The target was a DUSAM domain-containing protein from Archangiaceae.

Target sequence: MNEPHDWDKVLGLYARLERNEAIEPNADVHALCRRVARDVAISDDDAERALLTTQGTETLVREMRRRIFEGSRRLSRAFAESDRRKKSGDVAGAREVLEGVLAVEIVPLYRQHATTMLDYVDDPED

Starting binder sequence: KKRRRRRRKERRALIEIIAIVLDEDDDEDDEEDEDEDDEDGDDDSELMKEIREFMKQAKDPDSLMRKIFEIIVKLVQD

Predicted starting complex, target first:
């Protein structure tokens, strides 16, 4: 296992908050939060404002975790349902499921994955 | 052709794992399942070997799902 992914580090910070443990407000934590805020479509201005205080930092970590948590479940359900529909021959329904993700998802990575699967859904099964 | 069939099999297996992870996340019951499905004699790709090792060590469903999404996307792009 290589160095933990940035998102895994934020999930770790969230776990500390849930144990009522403090997050150290150091430069590494702030840099991490800025990177992940961008990853989950939180503006630089909102992230900088949050990082001015301990409570703001905690709120930011919780919001980033929320977007990661909800987005992963949304995408997972969509991948499973789209595949089920494609296996049954319902390609249009498989597309609709993935399009439903793009209608509500703001996290760029999750949108990118949904778009890639949409491009693939039309490829014939062997 | 063998490579394409293996990629499709791997993709479908990964999607099934995602569905299982979602179901366990709701229940909080963690029953140890024996996985009996791997004696078909196919060589696993380095990606699938990495995923299997990650699954043994992963304690956070979101980390696992993120890795699986990445692999699924790579499989469909190739």

The structures and outcomes described here were computed with a structural model, so they are plausible predictions that no measurement has verified.

## Step 1: positions 4, 12 and 63

With R to A at position 4, R to K at position 12 and S to L at position 63 applied to the binder, binding was presumably much reduced. R12 had formed a salt bridge with target D83, S63 had hydrogen-bonded to target D8, and R4 had only grazed the target. The variant could not be placed reliably, leaving no new contacts to explain the loss. The starting design remained the baseline.

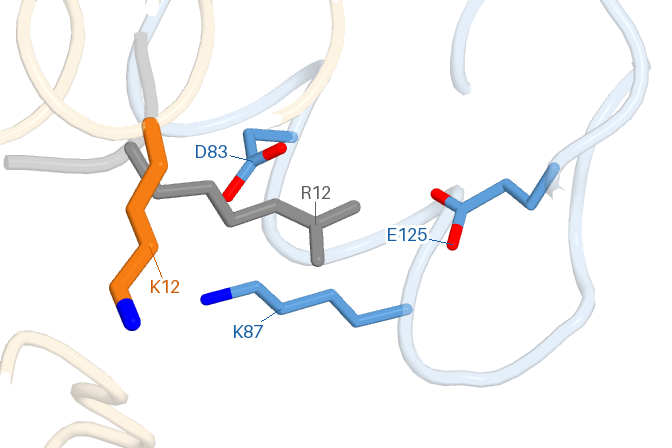
R to K at position 12, with the old side chain in gray, the new one in orange, and target D83, K87 and E125 in blue. In every panel, a dashed line is a polar contact in that particular model; the discussion ignores those that don't recur across predictions.

## Step 2: positions 6, 11, 25 and 33

For the variant with R to Y at position 6, R to V at position 11, D to A at position 25 and D to E at position 33, predicted binding strength grew. V11 still leaned on target Y120, although salt bridges from position 11 to target D83 and from position 25 to target R73 disappeared. Positions 6 and 33 made no lasting contact. Those bridges thus seemed dispensable, but no single change could take credit. All four entered the baseline.

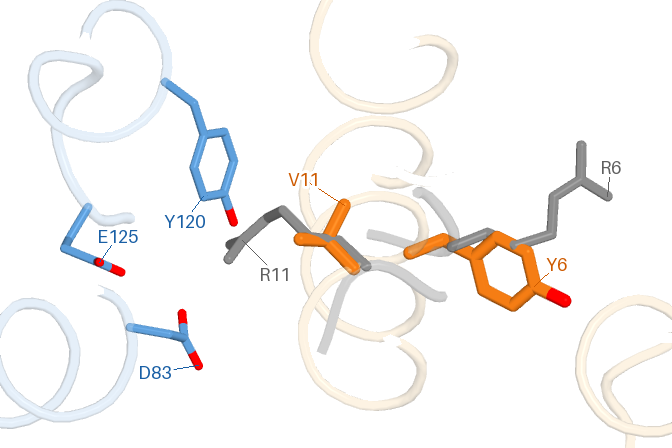
R to V at position 11 and R to Y at position 6, with target D83, Y120 and E125.

## Step 3: positions 5, 25, 62 and 66

Consider R to I at position 5, A to R at position 25, D to L at position 62 and R to Q at position 66, which together worsened predicted binding. L62 reached target L11 and I68, and Q66 hydrogen-bonded to target Y110, while R25 found no partner. However, positions 5 and 66 lost their salt bridges to target D126 and D8, respectively, which may have outweighed the gains. The baseline stood.

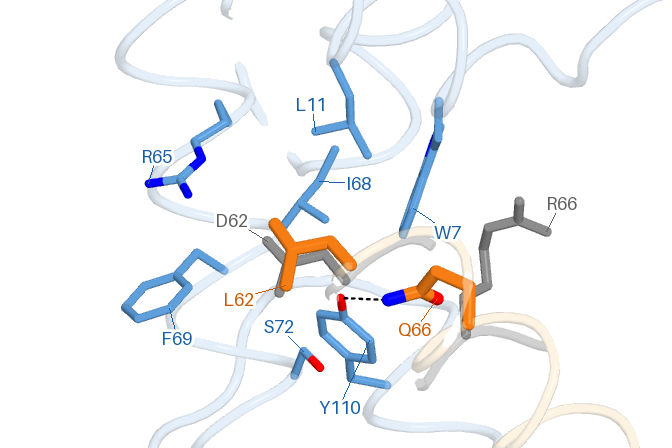
D to L at position 62 and R to Q at position 66, with target W7, L11, I68, F69 and Y110.

## Step 4: positions 25, 62 and 66

With A to S at position 25, D to Y at position 62 and R to K at position 66, binding was presumably reduced. Y62 traded polar bonds for packing against target L11, I68, F69 and S72, and S25 sat free. K66 kept the bridge to target D8 but left target W7. Tyrosine may have been too bulky, or lysine a poor substitute for arginine's flat tip. None was kept.

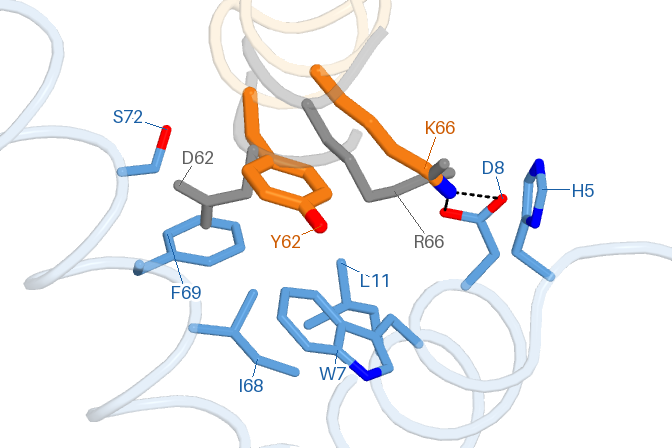
D to Y at position 62 and R to K at position 66, with target W7, D8, L11, I68 and F69.

## Step 5: position 62

For D to L at position 62 alone, predicted binding strength grew. Aspartate had bonded to target S72 and R73, whereas leucine nestled against target L11, I68 and F69. Covering this hydrophobic patch was probably worth more than polar bonds that compete with water. L62 joined the baseline, and the result pointed to its companion changes as the problem in step 3.

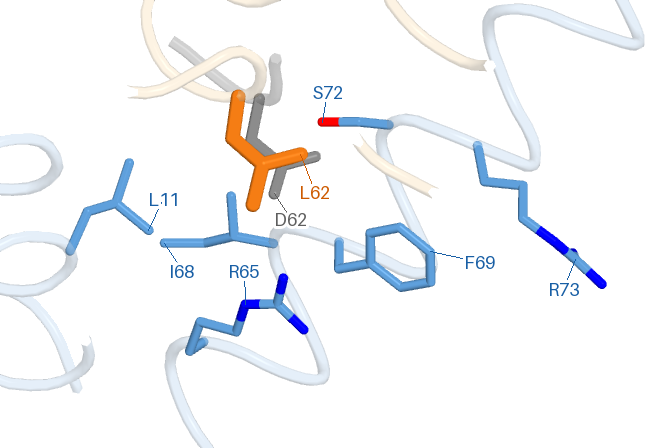
D to L at position 62, with target L11, I68, F69, S72 and R73.

## Step 6: position 12

Consider R to E at position 12, which tended to leave predicted binding alone. Arginine had lain against target D83 and K87, close to the latter's positive charge. Glutamate faced the negative D83 instead, perhaps swapping one repulsion for another. The baseline kept R12.

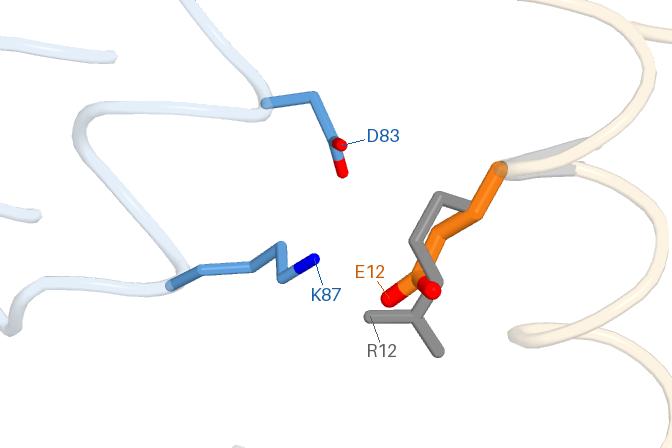
R to E at position 12, with target D83 and K87.

## Step 7: position 8

With R to E at position 8, binding was presumably maintained. The change removed a hydrogen bond to the backbone of target P124 and a like-charge encounter with target K86, but put an acid near target D126. These effects may have cancelled, and R8 stayed.

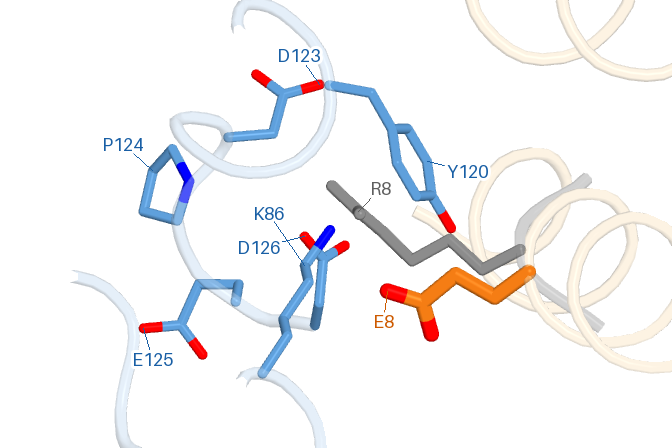
R to E at position 8, with target K86, P124, E125 and D126.

## Step 8: position 73

For V to M at position 73, predicted binding strength persisted. Methionine kept valine's contacts with target H113 and T116 and also reached target F79. The site apparently had room for a longer side chain without rewarding it, and V73 remained.

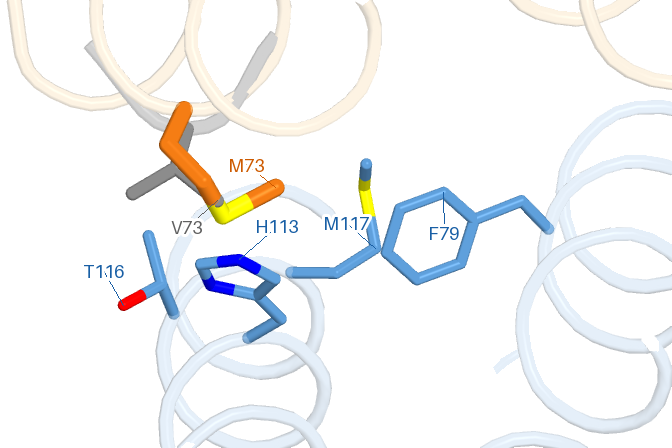
V to M at position 73, with target F79, H113 and T116.

## Step 9: position 4

Consider R to Q at position 4, which had little effect on predicted binding. The salt bridge to target D123 vanished and glutamine found no replacement, suggesting that this pairing with the target's tail contributed little. The baseline was unchanged.

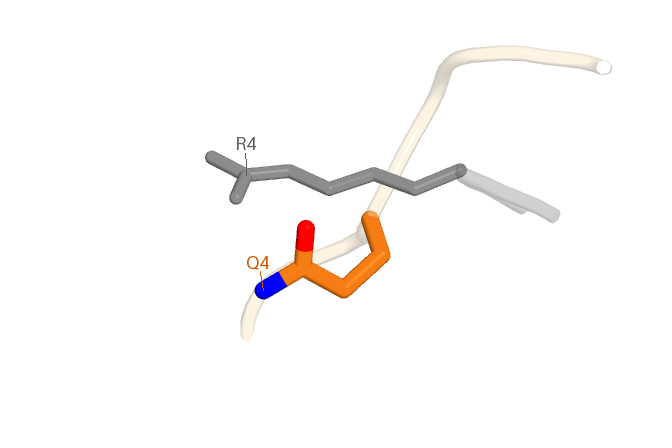
R to Q at position 4, with the old binder overlaid on the new pose and no target residue near enough to draw.

## Step 10: positions 1, 12 and 63

With K to N at position 1, R to Q at position 12 and S to I at position 63, binding was presumably maintained. N1 sat free, Q12 only brushed target D83 and K87, and I63 rested against target D8 without serine's hydrogen bond. None of the old contacts seemed essential, but the changes were not adopted.

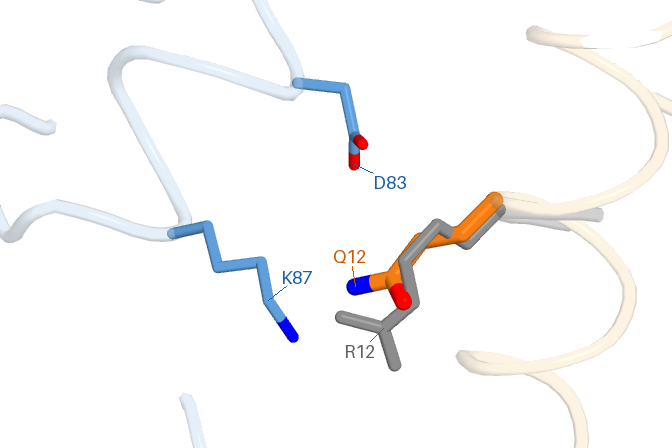
R to Q at position 12, with target D83 and K87.

## Step 11: positions 15, 18 and 22

For I to M at position 15, I to T at position 18 and L to F at position 22, predicted binding strength shrank sharply. I15 had covered target F79, A80 and D83, I18 had skimmed target S76, and L22 had met target R73. Reshaping successive turns of the binder's first helix may have spoiled its fit, though no dependable complex emerged to show how. The baseline stood.

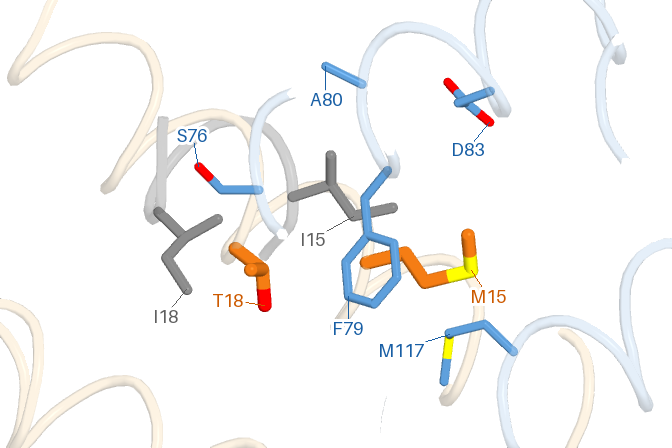
I to M at position 15 and I to T at position 18, with target S76, F79, A80 and D83.

## Step 12: position 1

Consider K to L at position 1, which tended to leave predicted binding alone. Lysine had scarcely reached target D126 and leucine made no lasting contact, as might be expected at a loose chain end. The change was not kept.

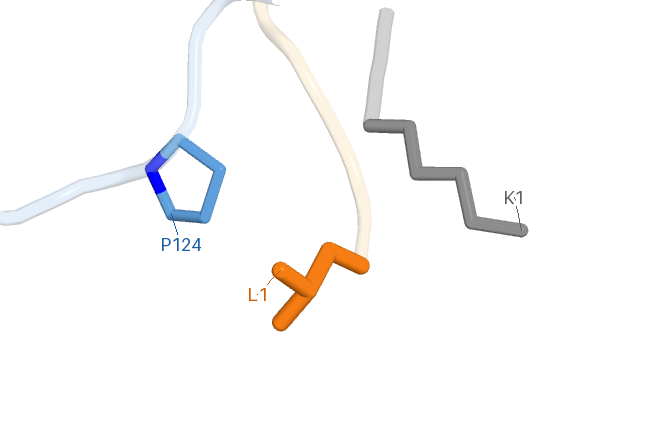
K to L at position 1, with target P124 and the old binder overlaid on the new pose.

## Step 13: positions 25, 26, 66 and 69

With A to Q at position 25, D to E at position 26, R to H at position 66 and F to W at position 69, binding was presumably reduced. Q25 met target F69, E26 bridged to target R73 and R77, and W69 hydrogen-bonded to target S76. Yet H66 lost the bridge to target D8, and binder positions 65 and 69 both left target S72. The missing charge or the larger ring could have been responsible. None was adopted.

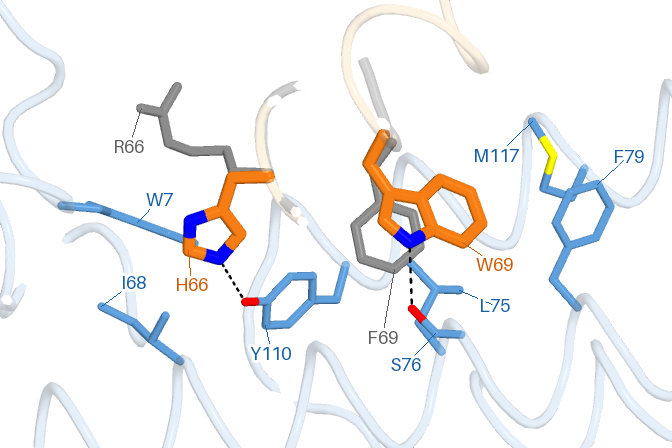
F to W at position 69 and R to H at position 66, with target W7, L75, S76, F79 and Y110.

## Step 14: position 4

For R to K at position 4, predicted binding strength persisted. Lysine preserved the positive charge and the salt bridge to target D123, consistent with a conservative swap at a tolerant position. R4 stayed.

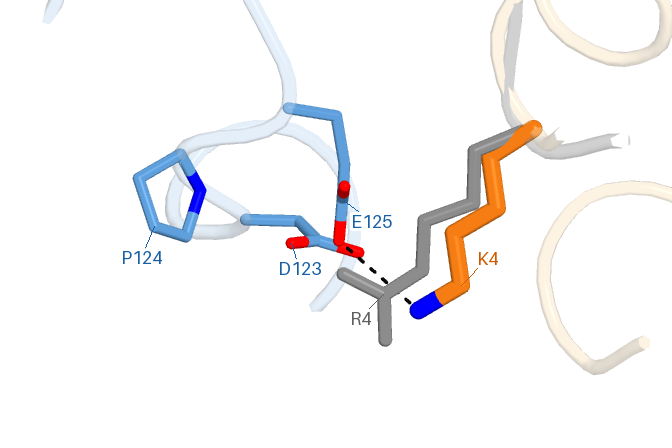
R to K at position 4, with target D123, P124 and E125.

## Step 15: position 63

Consider S to E at position 63, which left predicted binding about the same. Glutamate replaced a hydrogen bond to target D8 with a contact between like charges. That penalty was perhaps small, or offset by a new bridge from binder D26 to target R73. The baseline kept S63.

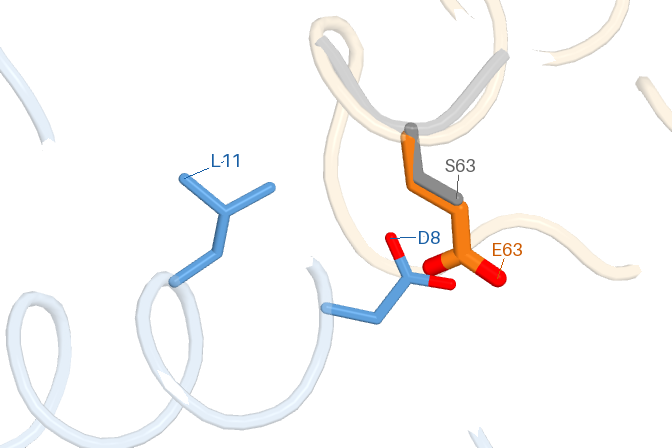
S to E at position 63, with target D8 and L11.

## Step 16: positions 8, 62 and 65

With R to M at position 8, L to R at position 62 and M to E at position 65, binding was presumably much reduced. M8 lay along target K86, Y120, D123 and E125, but R62 lost leucine's hold on target L11 and I68, and E65 hydrogen-bonded to target S72 where methionine had packed. Putting charges at these two hydrophobic positions was the likeliest cause, though neither was tested alone. The baseline stood.

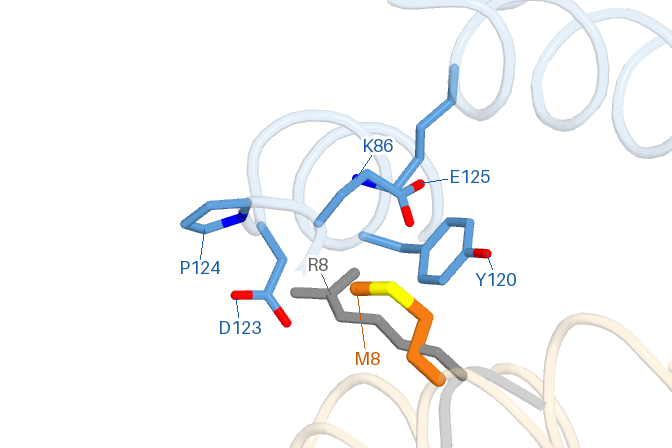
R to M at position 8, with target K86, Y120, D123 and E125.

## Step 17: positions 12, 19, 66 and 77

For R to T at position 12, A to R at position 19, R to I at position 66 and Q to N at position 77, predicted binding strength shrank greatly. T12 hydrogen-bonded to target K87, but I66 lost the bridge to target D8 and the shorter N77 hardly reached target T116. R19 pressed on target A80 and may have displaced its own helix, since binder I15 left target F79 and binder L22 left target R73. All four were discarded.

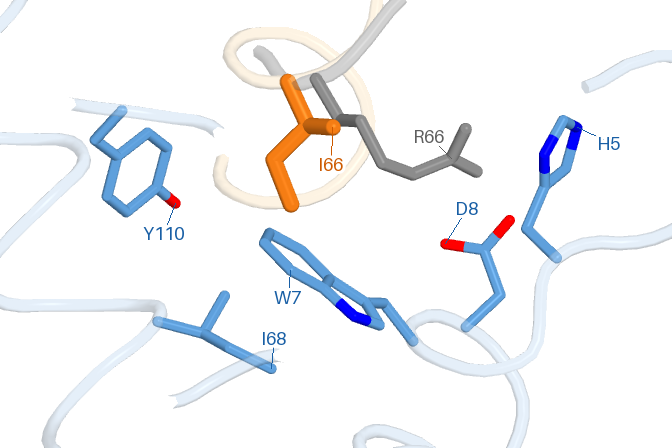
R to I at position 66, with target H5, W7 and D8.

## Step 18: positions 1, 9 and 18

Consider K to S at position 1, K to Q at position 9 and I to L at position 18, which together improved predicted binding. Positions 1 and 9 remained largely out of contact. L18 brushed target F79 as well as S76, and binder A25 settled against target F69. These small shifts did not clearly explain the gain, although leucine's preference for helices may have helped. All three entered the baseline.

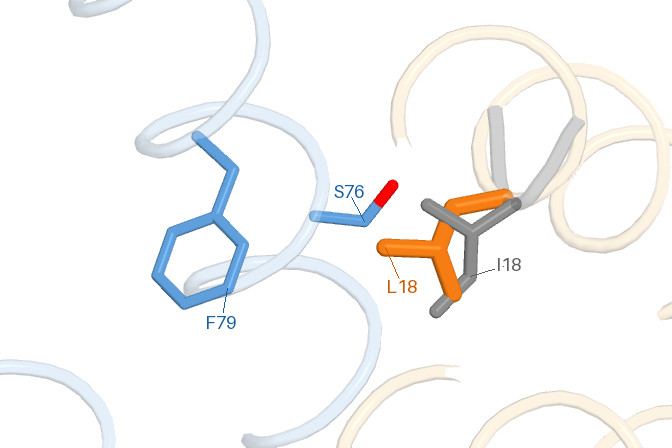
I to L at position 18, with target S76 and F79.

## Step 19: positions 8, 60 and 77

With R to E at position 8, D to N at position 60 and Q to K at position 77, binding was presumably maintained. N60 still touched target L11, and K77 target T116. E8 gave up the hydrogen bond to target Y120 and bridge to target E125 that arginine made in this baseline, again suggesting a tolerant position. None was carried forward.

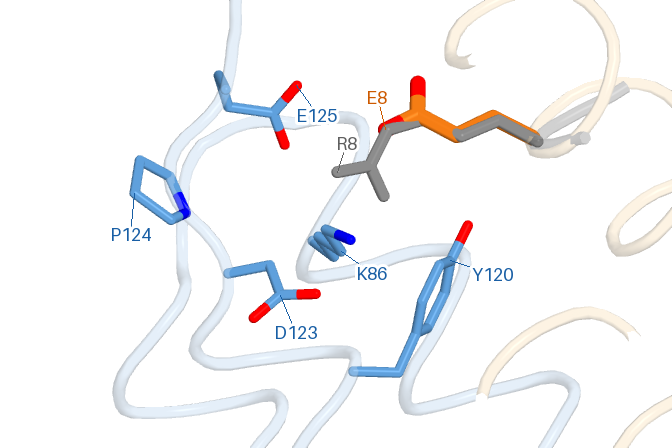
R to E at position 8, with target K86, Y120 and E125.

## The resulting design

The best design came from step 18 and also carried the changes from steps 2 and 5. It was predicted to bind far better than the starting design, with a confidently modelled interface.

Final binder sequence: SKRRRYRRQEVRALIEILAIVLDEADDEDDEEEEDEDDEDGDDDSELMKEIREFMKQAKDPLSLMRKIFEIIVKLVQD

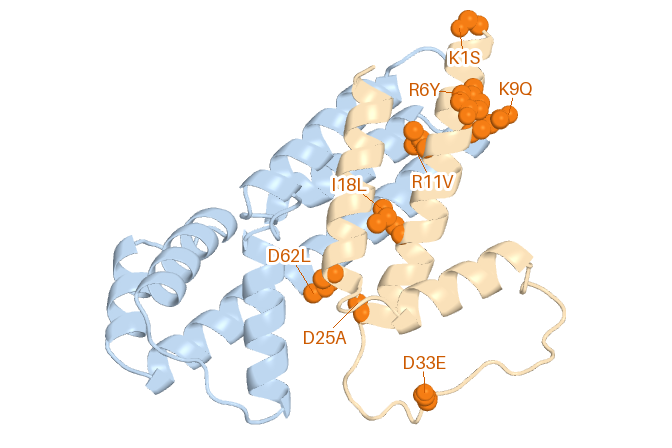
The whole final complex, with the target in pale blue, the binder in pale orange and side chains that differ from the start as orange spheres.

## What the predictions favored

The predictions favored hydrophobic side chains from the binder's first and third helices laid against the target's helices. The clearest case was leucine at position 62, on target L11, I68 and F69. Binder I15, F69 and I72 gathered around target F79, flanked by binder V11, L18, L22, M65, V73 and V76, though most of these were never tested singly. Arginine at position 66, paired with target D8, also looked worth keeping: every variant replacing it fared worse, albeit always alongside other changes.

Binder positions 1, 4, 8, 12 and 63 accepted varied chemistry, and extra salt bridges did not reliably help. On the evidence of combined changes, the things to avoid were charges at positions 62 and 65, bulkier residues at positions 19 and 69, and reshaping positions 15, 18 and 22 together.